User: How can a nanobody grip a site where greasy leucines and isoleucines lie among polar side chains and exposed backbone? The target is the bacterial thiamine biosynthesis protein ThiS.

Target: MNAKTIGIILNGSEIHLKSNSLKELIDSLNLSEARFAVEINREIVPKSQIDNYTLNDKDEVEIVIAVGGG

Starting binder: EVQLVESGGGLVQAGGSLRLFCAASGFASNPYLAAWLRQAPGKRREWVATIFGNGILVYADSVKDRFTISRDNAKNTVSLQMNSLKPEDTAIYFCARLGIPAGSRPGTLSMYWGQGTQVTVSS

Predicted starting complex, target first:
């Protein structure tokens, strides 16, 4: 069921992922303690949709982090 | 200012091993992800390996089982252990890091790159 690695553009740079799950990408970055927003292909993905969002090869993913909430 | 400095490159015989290091400074936190990429003469830059903030590792098929990415958060370094080297591994190796500069404003998350270190594998 799991796809092979996919390549995405994350904040301007190509990286490869083990999974097409946006949730798994976000979890892997350890962003749980930060406020963040996600845009994919220039469209905002609300946090409520992250758990079920499926990434496609070459998707352009932009993550914005609010620093200073500490 | 942020800085990534690769080291450990050099000339090595086929079948040999080499360990690359990427030293980071000027970042606000540990990396959200770090990666190695390489560029061989006349070729496009290709992705080699990624280590994510939670410790997950991903490798390109061409280097799987021969290369190991690792990090040392206390020393703020990321390493690439390269074993069973082949002439096809000859390239400039770059480290990359997804991070935020120390003292920066919110929303400045970016991918940062080092200058590269040359690895030459002779037959």
């Amino acid at each position: 069921m799991n796809a092979k690695t996919i390549g995405i553009i994350l904040n301007g740079s190509e990286i490869h992922l083990k999974s097409n799950s946006l949730k798994e990408l976000i979890d892997s970055l350890n962003l749980s303690e930060a406020r963040f927003a996600v845009e994919i292909n220039r469209e905002i993905v609300p946090k409520s949709q992250i758990d079920n969002y499926t990434l496609n090869d070459k998707d352009e993913v932009e993550i914005v982090i609010a620093v200073g909430g500490g | 200012e942020v800085q990534l400095v690769e080291s450990g490159g050099g000339l090595v015989q086929a079948g040999g091993s080499l360990r690359l290091f990427c030293a980071a400074s000027g970042f606000a936190s540990n990396p959200y992800l770090a990666a190695w990429l390489r560029q061989a003469p006349g070729k496009r830059r290709e992705w080699v390996a990624t280590i994510f903030g939670n410790g997950i590792l991903v490798y390109a098929d061409s280097v799987k089982d021969r290369f190991t990415i690792s990090r040392d958060n206390a020393k703020n370094t990321v390493s690439l252990q390269m074993n069973s080297l082949k002439p096809e591994d000859t390239a400039i190796y770059f480290c990359a890091r997804l991070g935020i500069p120390a003292g920066s404003r919110p929303g400045t998350l970016s991918m940062y790159w080092g200058q590269g270190t040359q690895v030459t594998v002779s037959s």

Expert: It has to cover hydrophobic surface without stranding polar groups. All structures and outcomes here are computed, not measured. Each variant is compared with the reference, the best design so far.

User: Binder M111, in CDR3, rests against target S13. What does M111->L do?

Expert: Predicted binding is weaker, and no reliable pose emerges. Branched leucine may lack methionine's reach and flexibility.

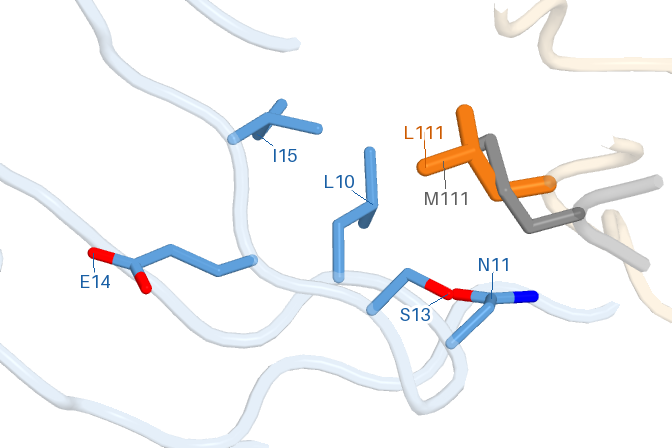
M111->L near target N11 and S13, with the old side chain gray, the new one orange and target residues blue. Only one of the repeated predictions is pictured each time, with dashes for its possible hydrogen bonds; some don't hold up in repeat predictions, and the text doesn't count them.

User: In CDR3, I100 touches target I65 and V67, and P106 touches V67. What about I100->R + P106->S?

Expert: It ranks about the same, so the reference stays. Arginine keeps both contacts, probably through its hydrocarbon stem, and serine meets target A66. Binder T108 gains a hydrogen bond to target E62, while binder Y32 and L109 lose some packing.

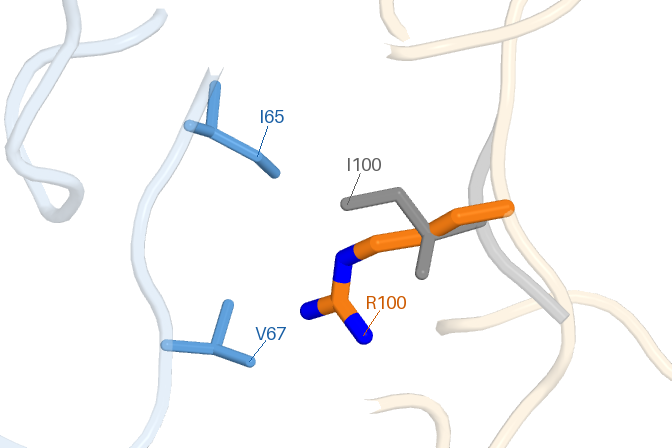
I100->R beside target I65 and V67.

User: And Y32->F + F52->L? CDR1's Y32 contacts target L29, L31 and I65; CDR2's F52 covers target I15, L17, S28 and L29.

Expert: This scores level with the reference and is not kept. F32 loses target I65 and L52 retains only S28. New contacts may compensate: binder L98 with target L29, and binder W113 with target S13.

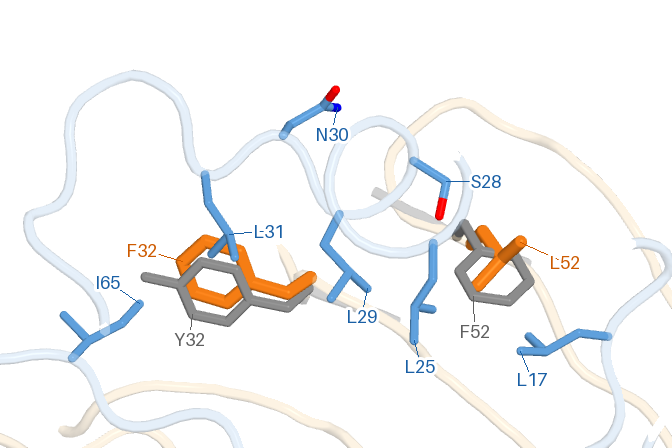
Y32->F + F52->L among target S28, L29, L31 and I65.

User: CDR2's N54 lies against target S28, their backbones hydrogen bonded. How does N54->G fare?

Expert: It ranks worse, with no dependable pose. Glycine could make that bond, so lost packing or a looser loop is the likelier cause.

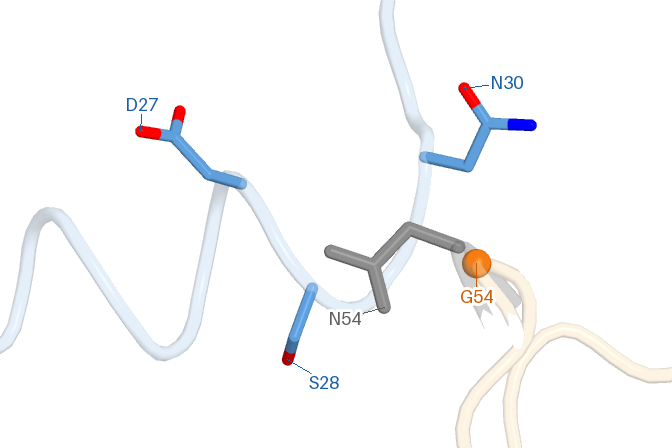
N54->G near target D27, S28 and N30.

User: What of F52->I + S110->G? F52 spans target I15 and L29, while CDR3's S110 only grazes target N11.

Expert: The modelled interaction gets weaker, and the binder's placement is uncertain. Isoleucine's branching near the backbone may fit poorly, though neither edit is isolated.

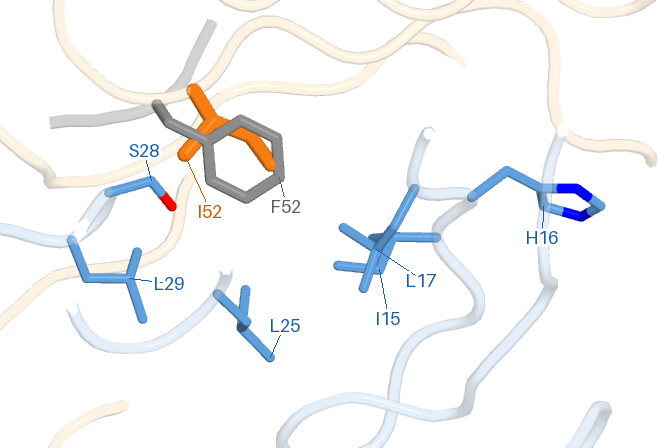
F52->I facing target I15, L17, S28 and L29.

User: Suppose F52->H + M111->S changes that same ring and the methionine on target S13?

Expert: Predicted binding is far weaker. No trustworthy pose shows why, but both edits plausibly remove useful nonpolar surface.

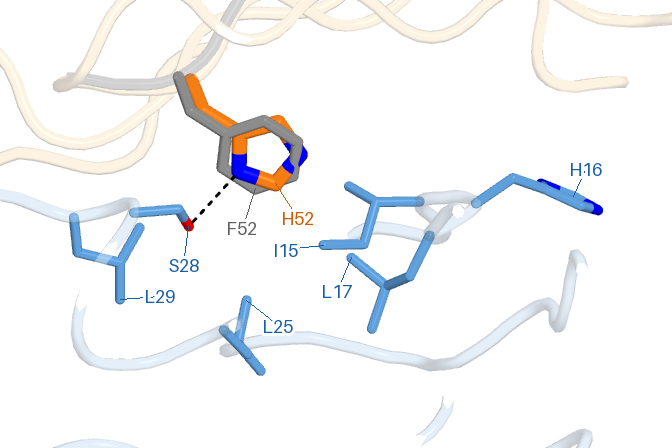
F52->H facing target I15, L17, S28 and L29.

User: CDR2's L57 hydrogen bonds through its backbone to target K18, and CDR3's L98 touches target L10 and N11. What follows from L57->V + L98->V?

Expert: The variant scores below the reference, its contacts unresolved. Valine may be too short at 98, or disturb the backbone at 57.

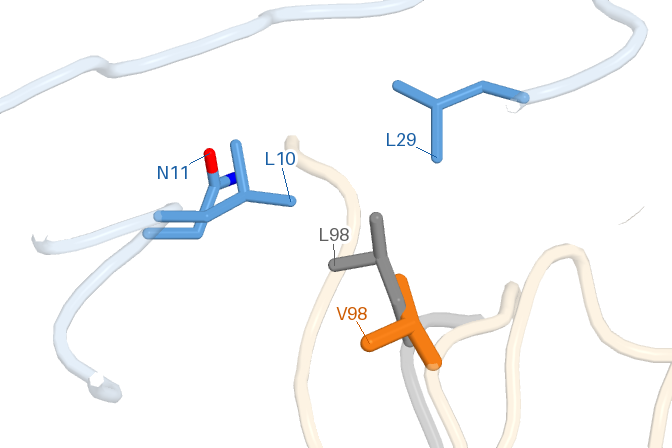
L98->V near target L10, N11 and L29.

User: How about Y32->W + I56->F, where Y32 meets target L29, L31 and I65, and CDR2's I56 meets target K18?

Expert: The modelled interface deteriorates. Larger rings could crowd the site, but without a settled pose that is conjecture.

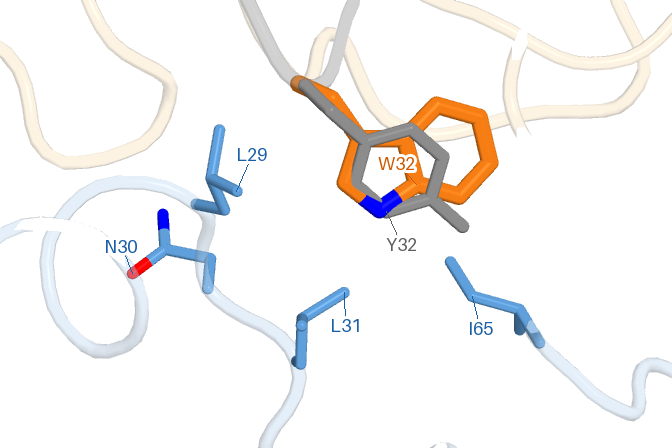
Y32->W beside target L29, L31 and I65.

User: N54->S + I100->P alters the residues on target S28 and on I65 and V67. What happens?

Expert: It ranks worse and cannot be placed reliably. Serine may pack less well than asparagine, or proline may distort CDR3.

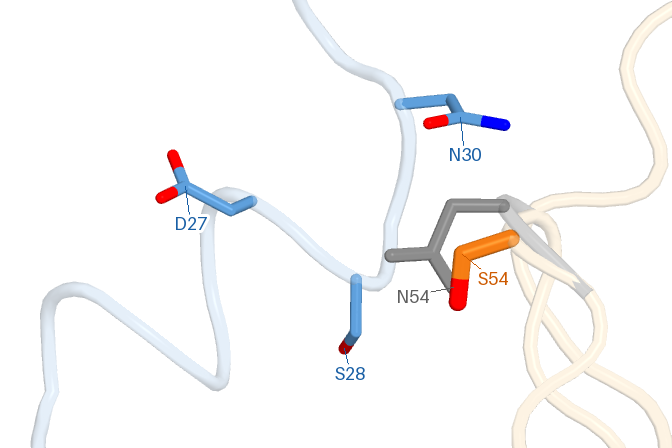
N54->S near target D27, S28 and N30.

User: And Y32->M + M111->N, replacing the ring by target L31 and the methionine by target S13?

Expert: This scores far below the reference, with no clear pose. Losing the ring and making position 111 short and polar could both cost packing.

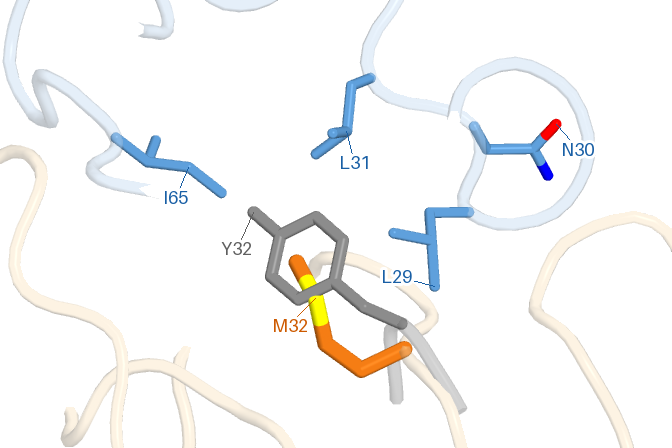
Y32->M, laid onto the earlier design's pose, near target L29, L31 and I65.

User: The backbone of CDR2's G53 hydrogen bonds to target S28 and N30. What does G53->I give?

Expert: Predicted binding is stronger, and this becomes the reference. Isoleucine trades those bonds for packing against target L29 and N30, probably covering surface that glycine leaves bare. Elsewhere, binder W113 reaches target S13 and binder L33 leaves target I15.

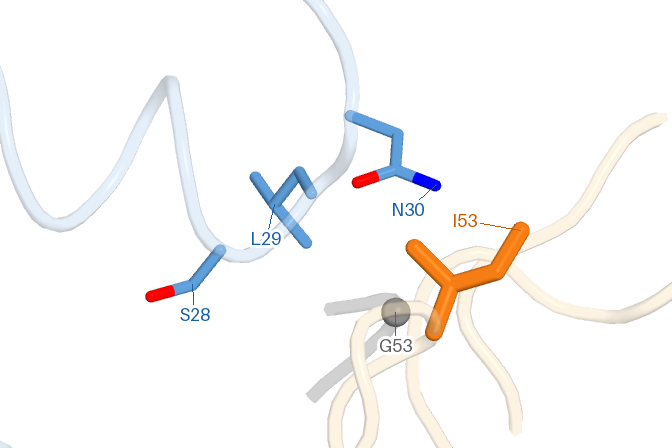
G53->I beside target S28, L29 and N30.

User: With I53 against target L29 and N30, what about I53->Y?

Expert: The ranking hardly moves, so isoleucine stays. Tyrosine keeps that packing, restores the backbone bond to target S28 and hydrogen bonds to target N30. The extra bonds may merely repay the cost of displacing water.

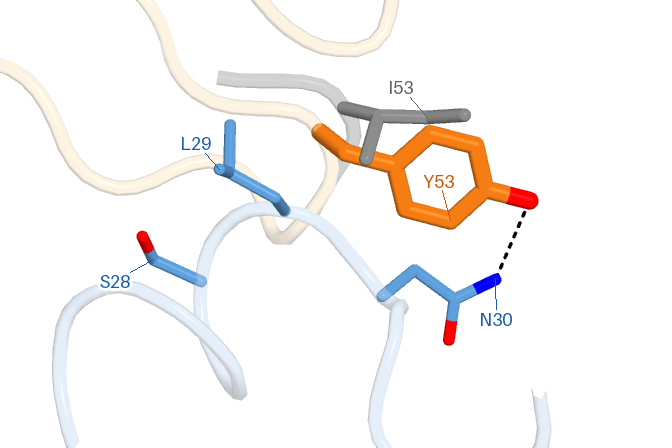
I53->Y beside target S28, L29 and N30.

User: CDR3's L109 sits on target I63 and I65, its backbone bonded to target N11, and M111 still touches target S13. How does L109->S + M111->W do?

Expert: The modelled interface deteriorates sharply, leaving no credible pose. Serine probably cannot cover the isoleucines, and tryptophan may be too bulky.

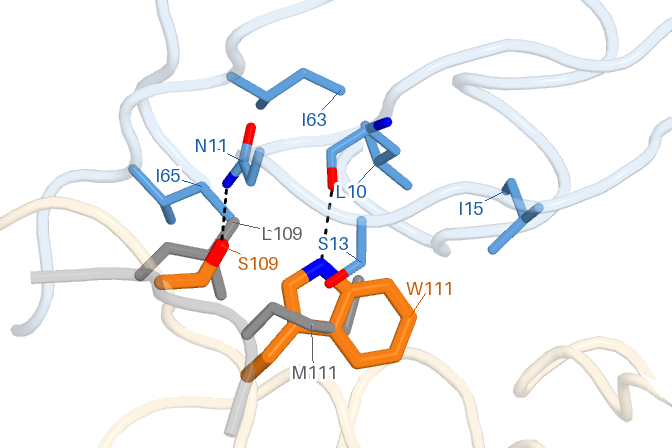
L109->S + M111->W among target N11, S13, I63 and I65.

User: What about N54->S + I100->F? N54 still holds target S28, while I100 has no steady contact in this reference.

Expert: It ranks far worse, and its geometry is uncertain. Every variant replacing N54 loses ground, which suggests asparagine matters, though phenylalanine may share the blame.

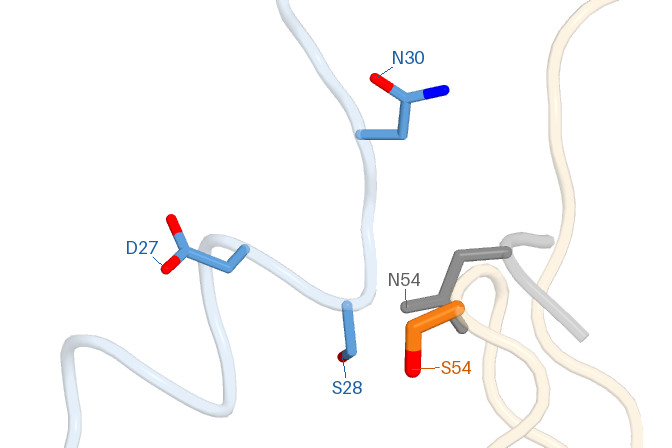
N54->S near target D27, S28 and N30.

User: Consider A34->S + L109->F. CDR1's A34 has no lasting target contact, and L109 meets target N11, I63 and I65.

Expert: The modelled interface improves, and both edits carry forward. F109 covers target I63 and I65 without the backbone bond to N11, while S34 makes no steady contact. A broader ring may suit the isoleucines, but an indirect effect of serine is possible.

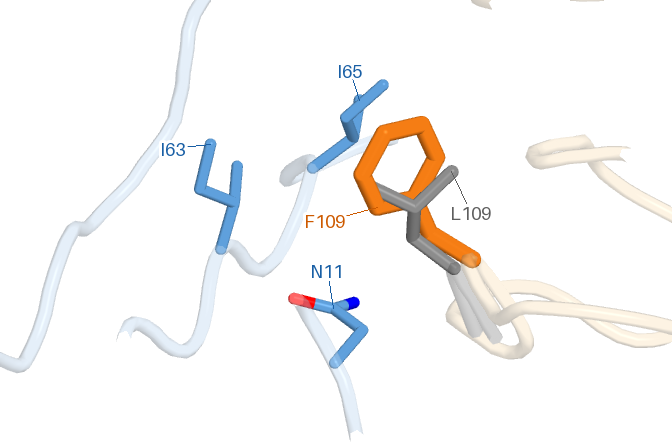
L109->F near target N11, I63 and I65.

User: F52 now contacts target L25, S28 and L29, and M111 target S13. What does F52->M + M111->Q do?

Expert: The modelled interaction gets much weaker, and no pose is convincing. Glutamine has roughly methionine's length, so its polarity may be the trouble, as may losing the ring at 52.

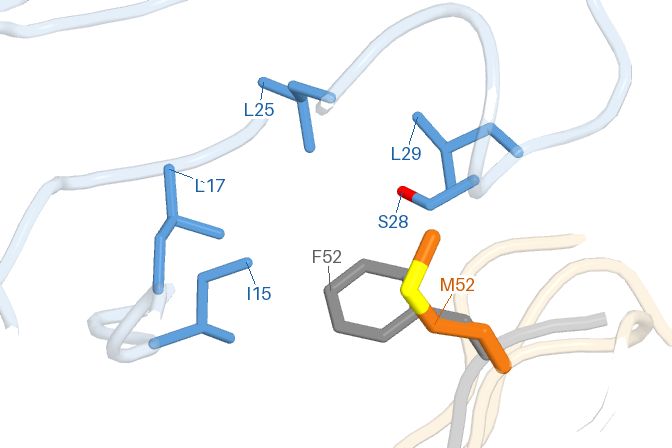
F52->M, laid onto the earlier design's pose, near target L25, S28 and L29.

User: And V58->N + S110->G? CDR2's V58 leans on target K18, and S110 brushes target N11.

Expert: This scores above the reference and replaces it. N58 keeps the K18 contact and adds a hydrogen bond to the backbone of target H16. G110 still only skims target N11, while binder M111 gains target L10. The new bond may help, or glycine may let CDR3 settle; the two cannot be separated.

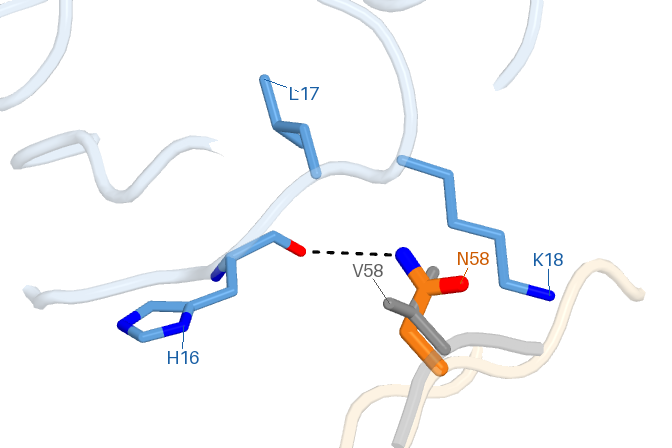
V58->N beside target H16, L17 and K18.

User: Which design is best overall?

Expert: The one carrying A34->S + G53->I + V58->N + L109->F + S110->G. It ranks far better than the start, with a confidently predicted interface.

Final binder: EVQLVESGGGLVQAGGSLRLFCAASGFASNPYLSAWLRQAPGKRREWVATIFINGILNYADSVKDRFTISRDNAKNTVSLQMNSLKPEDTAIYFCARLGIPAGSRPGTFGMYWGQGTQVTVSS

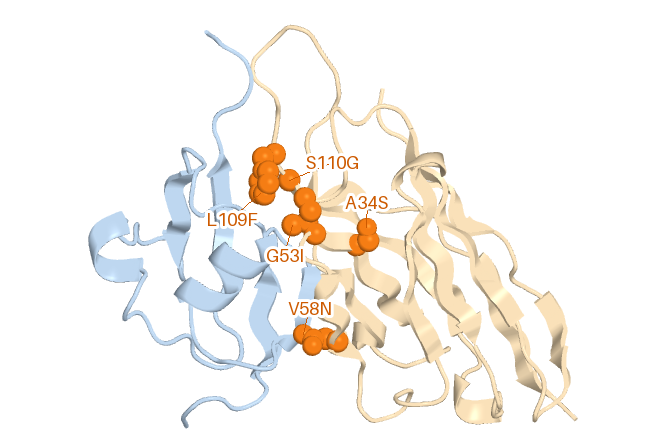
The final complex, with the target pale blue, the binder pale orange and changed side chains as orange spheres.

User: What does this target want from a binder?

Expert: The predictions favor hydrophobic cover over two target areas: L29 and its neighbors, met by binder Y32, F52 and I53, and I63, I65 and V67, met by binder F109 and I100. Isoleucine or tyrosine at 53 is preferred to glycine. At the polar edge they favor binder N54 against target S28 and, on evidence from a paired edit, N58 bonding to the backbone of target H16. Flexible M111 suits target L10, N11 and S13.

They disfavor replacing M111 or shrinking N54. Paired edits also caution against serine at 109 and against isoleucine, histidine or methionine at 52, although leucine there is tolerated alongside F32. Extra hydrogen bonds alone do not ensure stronger predicted binding.